Mutations in a minibinder designed against N-acetyltransferase GCN5

The target is N-acetyltransferase GCN5 from Cyanobacteriota, possibly a single domain of it.

Target sequence: MYRNIDTLTDDQAIQLYELYQYEWWTKGRTLDDVRKMLIYSDYIFGICESHSQELVAFARAVSDHTYRAIVYDVIVAANHRHQGLGSLLIEQIVSHPEISQLECIQLFCLPEMIPFYQKFGFAKPETSLLVRQRVEKS

Starting binder: NVIEEFEEAFEEGEVDKKEFSRLMREAIRAIKEKVYGGELSQEDADELQALSERMKDIYEEGGFDVESLLDEDSPEGKAFKKILKRIKEILQ

Predicted starting complex, target first:
Amino acid sequence: MYRNIDTLTDDQAIQLYELYQYEWWTKGRTLDDVRKMLIYSDYIFGICESHSQELVAFARAVSDHTYRAIVYDVIVAANHRHQGLGSLLIEQIVSHPEISQLECIQLFCLPEMIPFYQKFGFAKPETSLLVRQRVEKS
Amino acid sequence: NVIEEFEEAFEEGEVDKKEFSRLMREAIRAIKEKVYGGELSQEDADELQALSERMKDIYEEGGFDVESLLDEDSPEGKAFKKILKRIKEILQ
């Protein structure tokens, strides 16, 4: 039924672009920027439907390969939610032979998702996130 | 050319785990650039993608054991070598 993948075909990159349009925090990403993002993402975690090869779940990680990895863009397609696919993605990430040897794995999530990630050993840090937004030029 | 550098390192058999991992990452990035670049036929892009997946699978299934992959008599090393050769042919 479902198959784990660690790279995306270009068709699946297009499908990821479409998934991004349905999420409030990734809406507006262009296809060319998605392709560039995929090229520079150190690890890709995908789940596709075995018959259609449709991309139904996705995550990516960026790493210094020495100290840490940060996980971005954990997405499960709406019509495939509540079937354990999010847990499958996180299990692949935390058990990855190279990532699991780093000092830590980091991610950002909405507060209501904290209990979900805590099941996999994530915890709230003692430090805070600071964000500097790009200054718009006119 | 990173594929040629990887092939030479593989043939010489004198590369440590960190350098092998770097070459793997750079090879995967080069493959992605070609797959997403639109210059290849769909068939060549699909084959290149499948080869990159197989290359990663061999490395991961072997426990990231570079010495086994560099052993010219090992089945894993022979398979990996054939994959690199085919990737090079598609890219050139």

All structures and effects on binding described here are computed predictions, plausible but not measured.

Round 1. K32Y and Y36F alter the binder's second helix. K32 hydrogen-bonds to the backbone of target L38 and S41 and lies against I39. Y36 hydrogen-bonds to the backbone of target L8 and contacts D10, R35, L38 and I39. The variant comes out far behind the starting design in the prediction and is dropped. It cannot be placed reliably on the target. Removing the lysine amine and the hydroxyl at 36 probably costs the backbone bonds, though either loss could dominate.

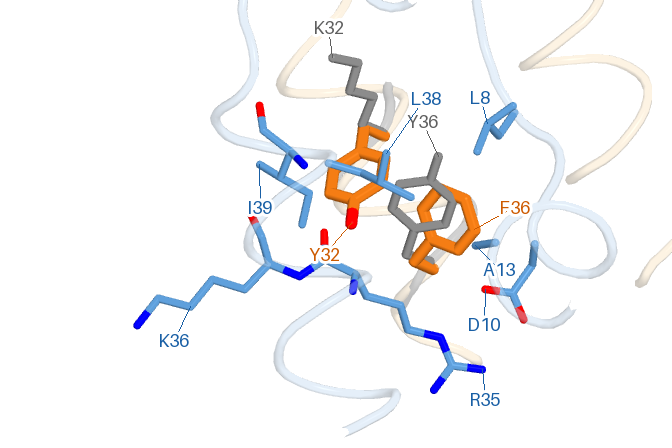
Y36F and K32Y, overlaid on the earlier pose near target L8, D10, L38 and I39, with old side chains gray, new ones orange and target residues blue. Throughout, dashed lines are the polar contacts of just the one model drawn; only those that persist from model to model count as bonds in the text.

Round 2. Y36W enlarges the ring that bonds to target L8. E53N, in the third helix, replaces a glutamate that hydrogen-bonds to target T7 but sits near the like-charged D6. Predicted affinity decreases sharply, and neither mutation is kept. No dependable binding mode emerges. Tryptophan may be unable to reproduce tyrosine's fit and hydrogen bond, but its effect is not isolated.

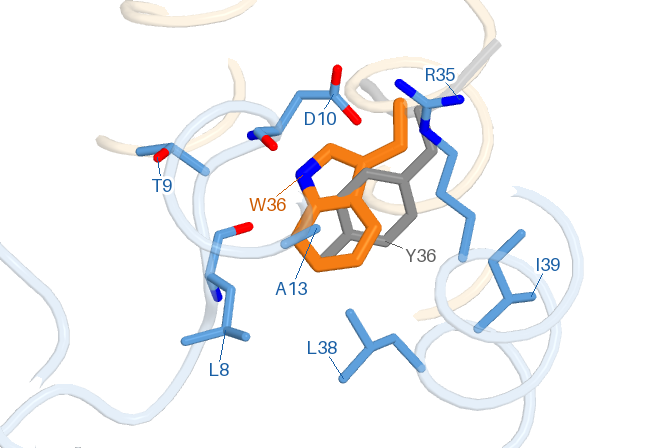
Y36W, overlaid on the earlier pose near target L8, D10, R35, L38 and I39.

Round 3. K32G removes the side chain that bonds to the backbone of target L38 and S41, while E33D shortens a neighbor resting on target I39. This pair is predicted to bind much worse and is discarded. Its position on the target is uncertain. Besides giving up contacts, the pair may weaken the second helix, since glycine and aspartate are poor helix formers.

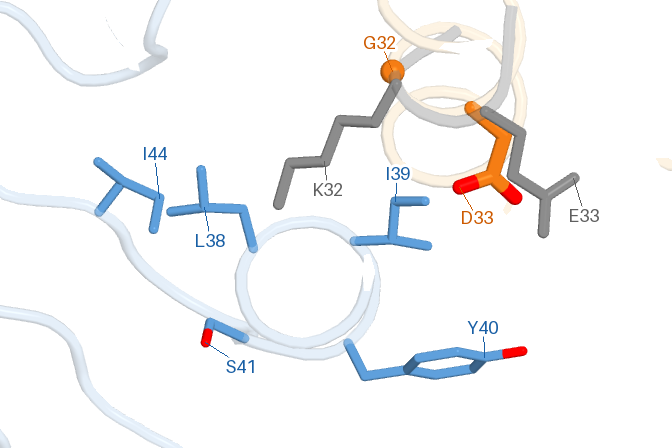
K32G and E33D, overlaid on the earlier pose near target L38, I39 and S41.

Round 4. Y36E alone replaces the tyrosine lying among target L8, D10, R35, L38 and I39. The prediction puts it far behind, so Y36 stays. The complex is too uncertain to assign new contacts, but the loss belongs to this one position. Glutamate lacks both the ring and the hydroxyl donor, and would probably bring a negative charge close to target D10.

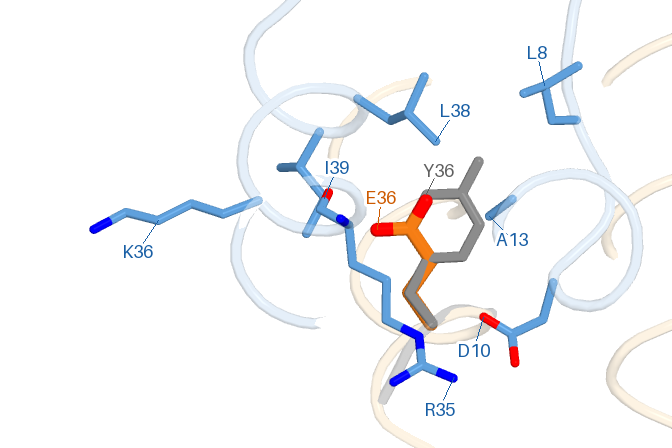
Y36E, overlaid on the earlier pose near target L8, D10, R35, L38 and I39.

Round 5. Y36R replaces the same tyrosine, alongside Q49K, K56I and D57E in the third helix. Q49 hydrogen-bonds to target T7 and touches T9, K56 forms a salt bridge and a backbone hydrogen bond with target D6, and D57 has no lasting contact. Predicted affinity decreases greatly, and the set is dropped. No convincing complex forms. Losing Y36 may suffice, although isoleucine also cannot make K56's polar bonds.

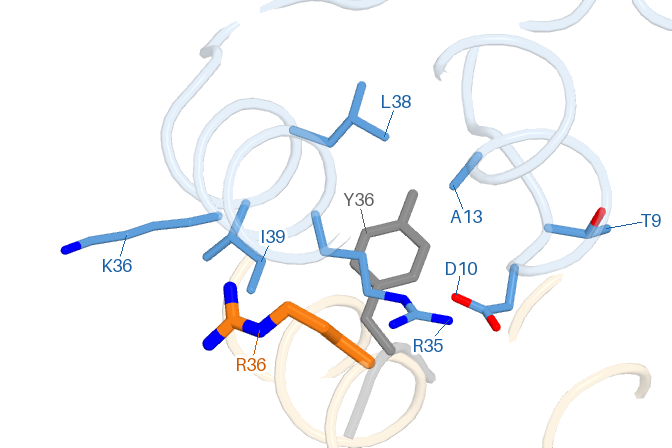
Y36R, overlaid on the earlier pose near target D10, R35, L38 and I39.

Round 6. R29A and E33Q change residues a turn apart in the second helix. R29 lies against target I39 and Y40, and E33 against I39. The variant is predicted to bind far worse and is not kept. Its placement is unreliable. Alanine probably leaves exposed the surface covered by arginine's long side chain, though neutralizing E33 may also matter.

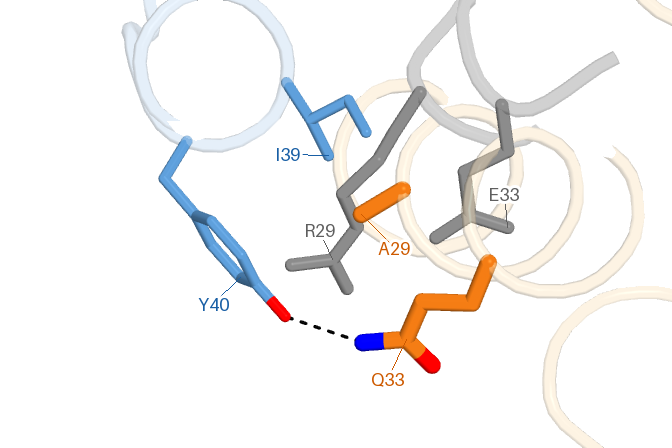
R29A and E33Q beside target I39 and Y40.

Round 7. R29T alone shortens the arginine covering target I39 and Y40. It comes out behind in the prediction, so R29 remains. Threonine only grazes I39 and no longer reaches Y40, and binder K56 loses its salt bridge to target D6. Position 29 appears to need reach, which a short, branched side chain cannot supply.

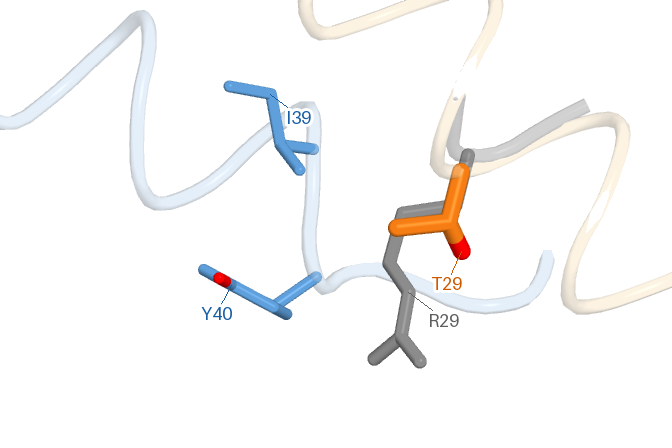
R29T beside target I39 and Y40.

Round 8. E33A trims a side chain resting on target I39, and V35T makes polar a valine that just brushes target D10. Predicted affinity is essentially unchanged, and the starting design remains the running best. A33 keeps a faint contact with I39, T35 still brushes D10, and binder E53 loses its hydrogen bond to target T7. Unless the mutations offset each other, E33's contact seems to contribute little.

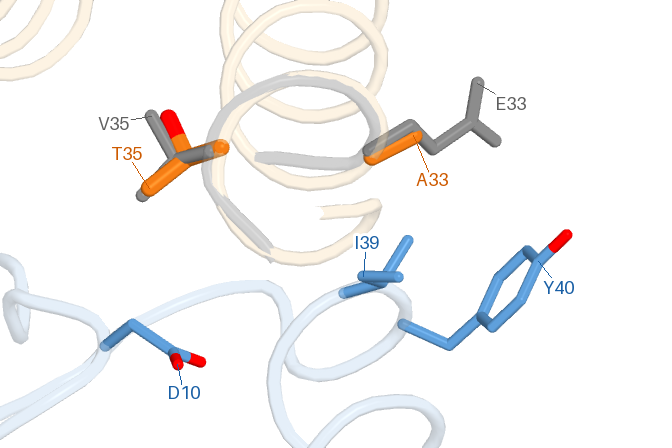
E33A and V35T near target D10, I39 and Y40.

Round 9. E33I and Y36H alter residues touching target I39, the latter also bonded to L8. E53D and K56D alter those bonded to target T7 and D6, respectively. In the prediction this variant falls far behind, and it is dropped. Its docking is unresolved. Histidine is shorter than tyrosine, and aspartate at 56 would turn attraction to D6 into repulsion, so there are several plausible causes.

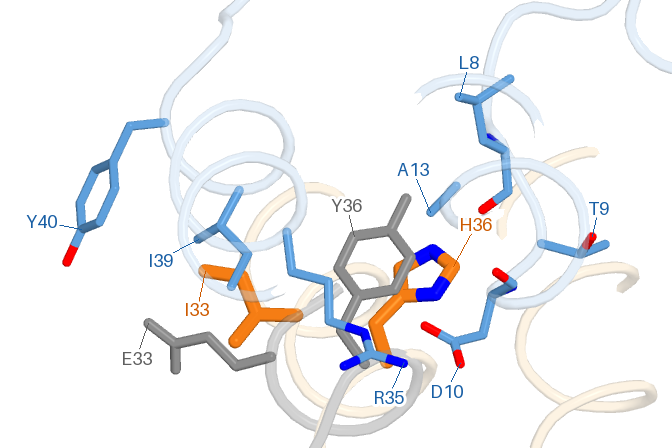
Y36H and E33I, overlaid on the earlier pose near target L8, D10, I39 and Y40.

Round 10. R29L and E33Q revisit the residues over target I39 and Y40. E60D shortens a glutamate near the like-charged target D6, and F64V shrinks a loop residue lying against target P97 and E98. Predicted binding is much worse, and none is retained. No arrangement is trustworthy enough to show contacts. Smaller side chains at 29 and 64 may loosen separate parts of the interface at once.

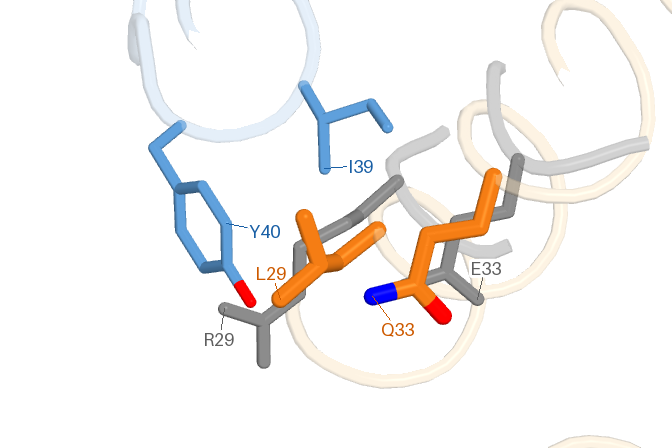
R29L and E33Q beside target I39 and Y40.

Round 11. R25L replaces an arginine hydrogen-bonded to target H65. It comes with Y36R, E53H and K56Q, at positions bonded to target L8, T7 and D6, respectively. The combination comes out far behind in the prediction and is discarded. The binder finds no well-defined position. Because Y36 is again replaced, the result says little about the other mutations.

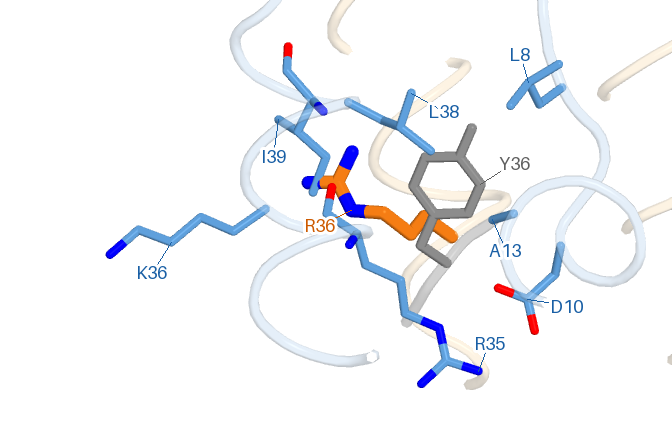
Y36R, overlaid on the earlier pose near target L8, D10, R35, L38 and I39.

Round 12. E53Y alone replaces the glutamate that bonds to target T7 near the acidic D6. The variant is predicted to bind about as well as the running best and is not adopted. Y53 lies against target I5 and D6 and hydrogen-bonds to the T7 backbone, while binder Q49 gains a bond to the target L8 backbone. These contacts do not explain the lack of gain, but position 53 apparently can do without a negative charge.

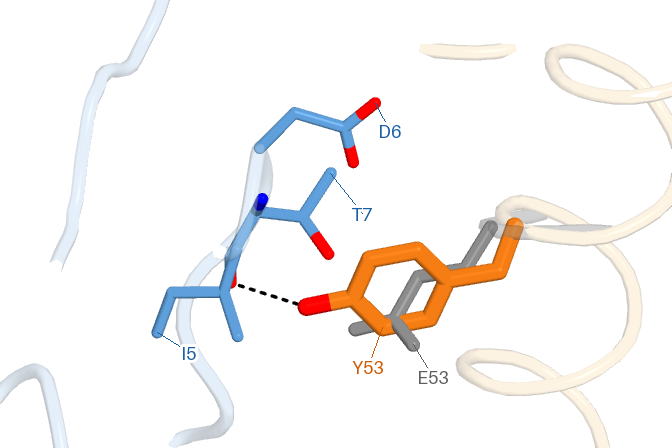
E53Y beside target I5, D6 and T7.

Round 13. Q42K and Q49T both lie in the third helix. Q42 has no persistent target contact, whereas Q49 bonds to target T7 and touches T9. Predicted affinity increases, and this variant becomes the running best. K42 forms a salt bridge with target D11, and T49 nestles against T7 and T9. Binder K56 gains a hydrogen bond to T7 as E53 loses one. The new charge pair and threonine's compact fit could each contribute.

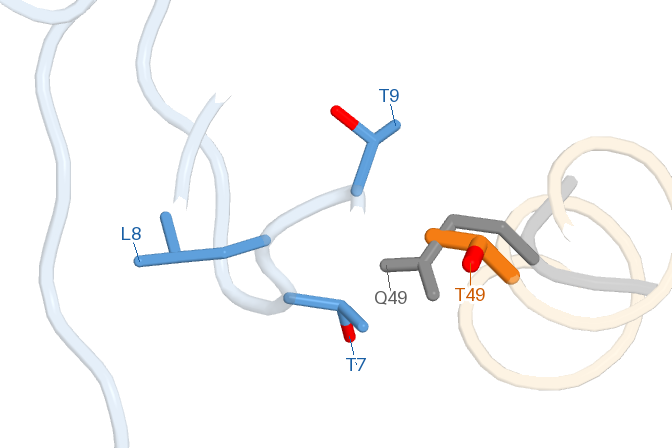
Q49T beside target T7, L8 and T9.

Round 14. V35I adds a carbon to the second-helix valine that brushes target D10. It comes out ahead in the prediction and is carried forward with K42 and T49. I35 lightly touches target T7, L8 and D10, while binder K32 gains contact with target L38 and a hydrogen bond to the I39 backbone. Since isoleucine's own contacts are faint, it may help by seating the helix more snugly.

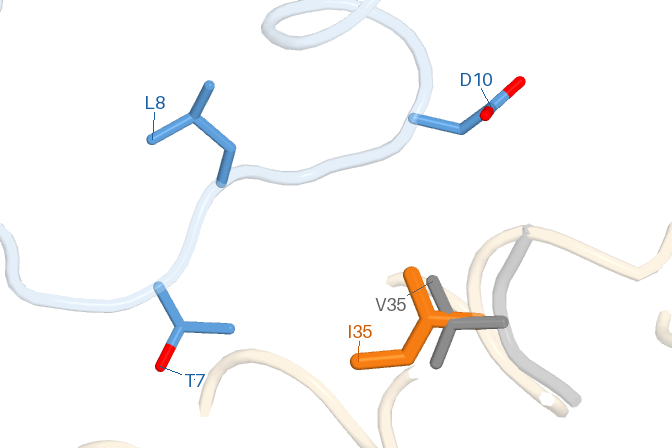
V35I beside target T7, L8 and D10.

Round 15. E61R reverses the charge of a third-helix residue that makes no sustained contact with the target. The prediction is level with the running best, so the mutation is not kept. R61 finds no steady partner either, although binder D57 no longer sits close to the like-charged target D6. In this setting the added positive charge seems too remote to matter.

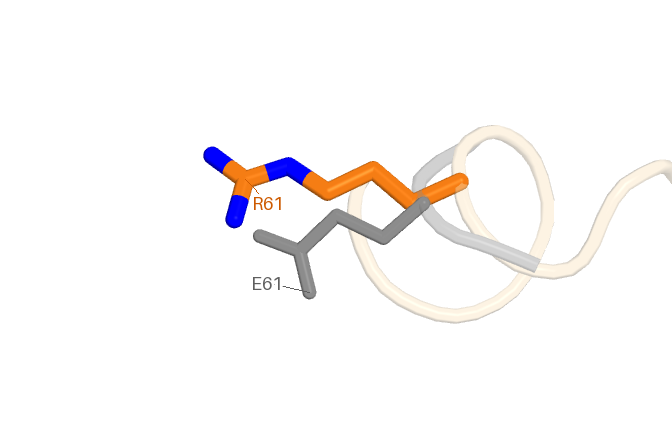
E61R, with no target residue close enough to be drawn.

Round 16. E33A and Y36K change the residues on target I39, with Y36 still bonded to L8 and now also touching A13. E53K and D57E change acidic residues near target D6, of which E53 contacts I5 and T7 and bonds to the D6 and T7 backbone. Predicted affinity decreases steeply, and the set is dropped. The binding mode is indeterminate. E33A was tolerated in round 8, making the missing tyrosine a likelier cause, though the others are not excluded.

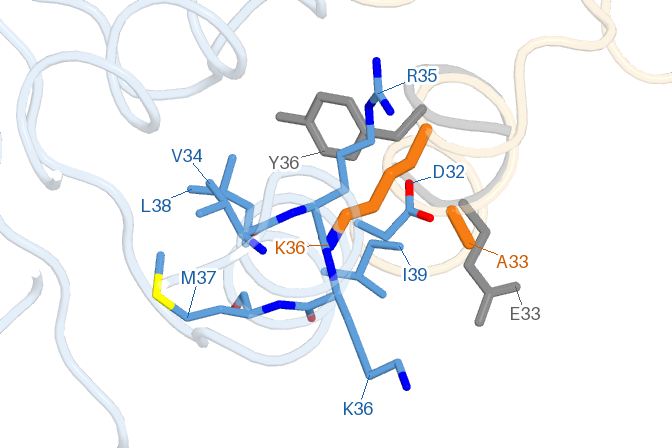
Y36K and E33A, overlaid on the earlier pose near target R35, L38 and I39.

Round 17. K32A removes the lysine bonded to the backbone of target L38, I39 and S41. I35N puts a polar amide in place of the isoleucine grazing target T7, L8 and D10. The pair is predicted to bind far worse and is discarded. No credible placement is found. As in rounds 1 and 3, losing the lysine's hydrogen bonds is a plausible cause, and asparagine may also disturb the helix.

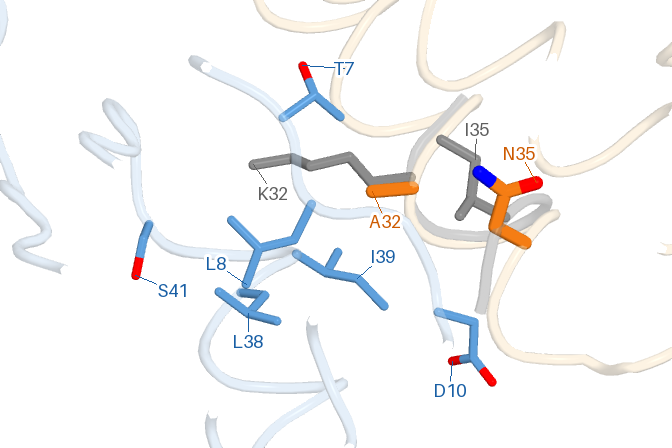
K32A and I35N, overlaid on the earlier pose near target T7, L8, L38, I39 and S41.

Round 18. E53N, K56Q, E60Y and E61R run along the third helix. E53 contacts target I5, D6 and T7, K56 has a salt bridge to D6 and bonds to T7, E60 rests on target P97, and E61 has no regular partner. The variant comes out ahead in the prediction and becomes the running best. N53 keeps the bonds to the D6 and T7 backbone without the like charge, and Q56 still touches D6 and bonds to T7. Y60 spreads over target H96, P97 and E98 and hydrogen-bonds to E98. R61 takes over the salt bridge to D6 and bonds to target Q92.

Elsewhere, binder S21 and R25 engage target E98, and T49 reaches L8. Binder R29 loses contact with target I39, K32 its bond to the I39 backbone, and Y36 its contact with A13. E61R made no difference alone, so its new bonds probably depend on the accompanying mutations, and none can be credited individually.

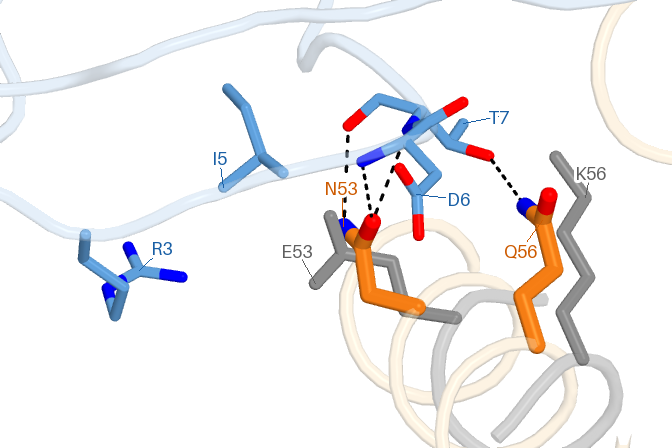
E53N and K56Q beside target R3, I5, D6 and T7.

The best design overall carries V35I, Q42K, Q49T, E53N, K56Q, E60Y and E61R. It is predicted to bind far better than the starting design, with a confidently modelled interface.

Final binder: NVIEEFEEAFEEGEVDKKEFSRLMREAIRAIKEKIYGGELSKEDADELTALSNRMQDIYYRGGFDVESLLDEDSPEGKAFKKILKRIKEILQ

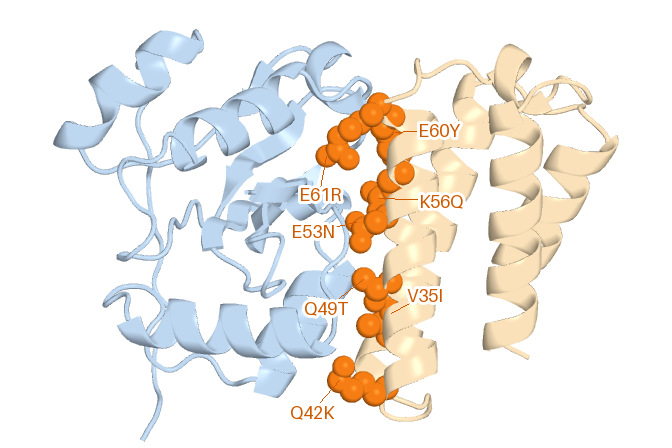
The final complex, with the target pale blue, the binder pale orange and side chains that differ from the start as orange spheres.

The predictions favor a second helix that covers target L38, I39 and Y40 and hydrogen-bonds to the target backbone. Tyrosine at binder position 36 supplies both a ring and a bond to target L8, and every variant replacing it falls far behind in the prediction. The same holds for lysine at 32, although it is never mutated alone. Position 29 appears to need a long side chain reaching target Y40, position 35 favors isoleucine over valine, and position 33 tolerates alanine.

Along the third helix, the predictions favor compact or neutral polar residues at 49, 53 and 56 against the target stretch from I5 to T9. They also favor basic residues at 42 and 61 opposite target D11 and D6, and tyrosine at 60 joining binder F64 over target P97 and E98. These preferences come from combined mutations and are individually less certain. The changes to avoid, on these predictions, are replacing Y36 or K32, shortening R29 and, more tentatively, adding negative charge near target D6 or D10.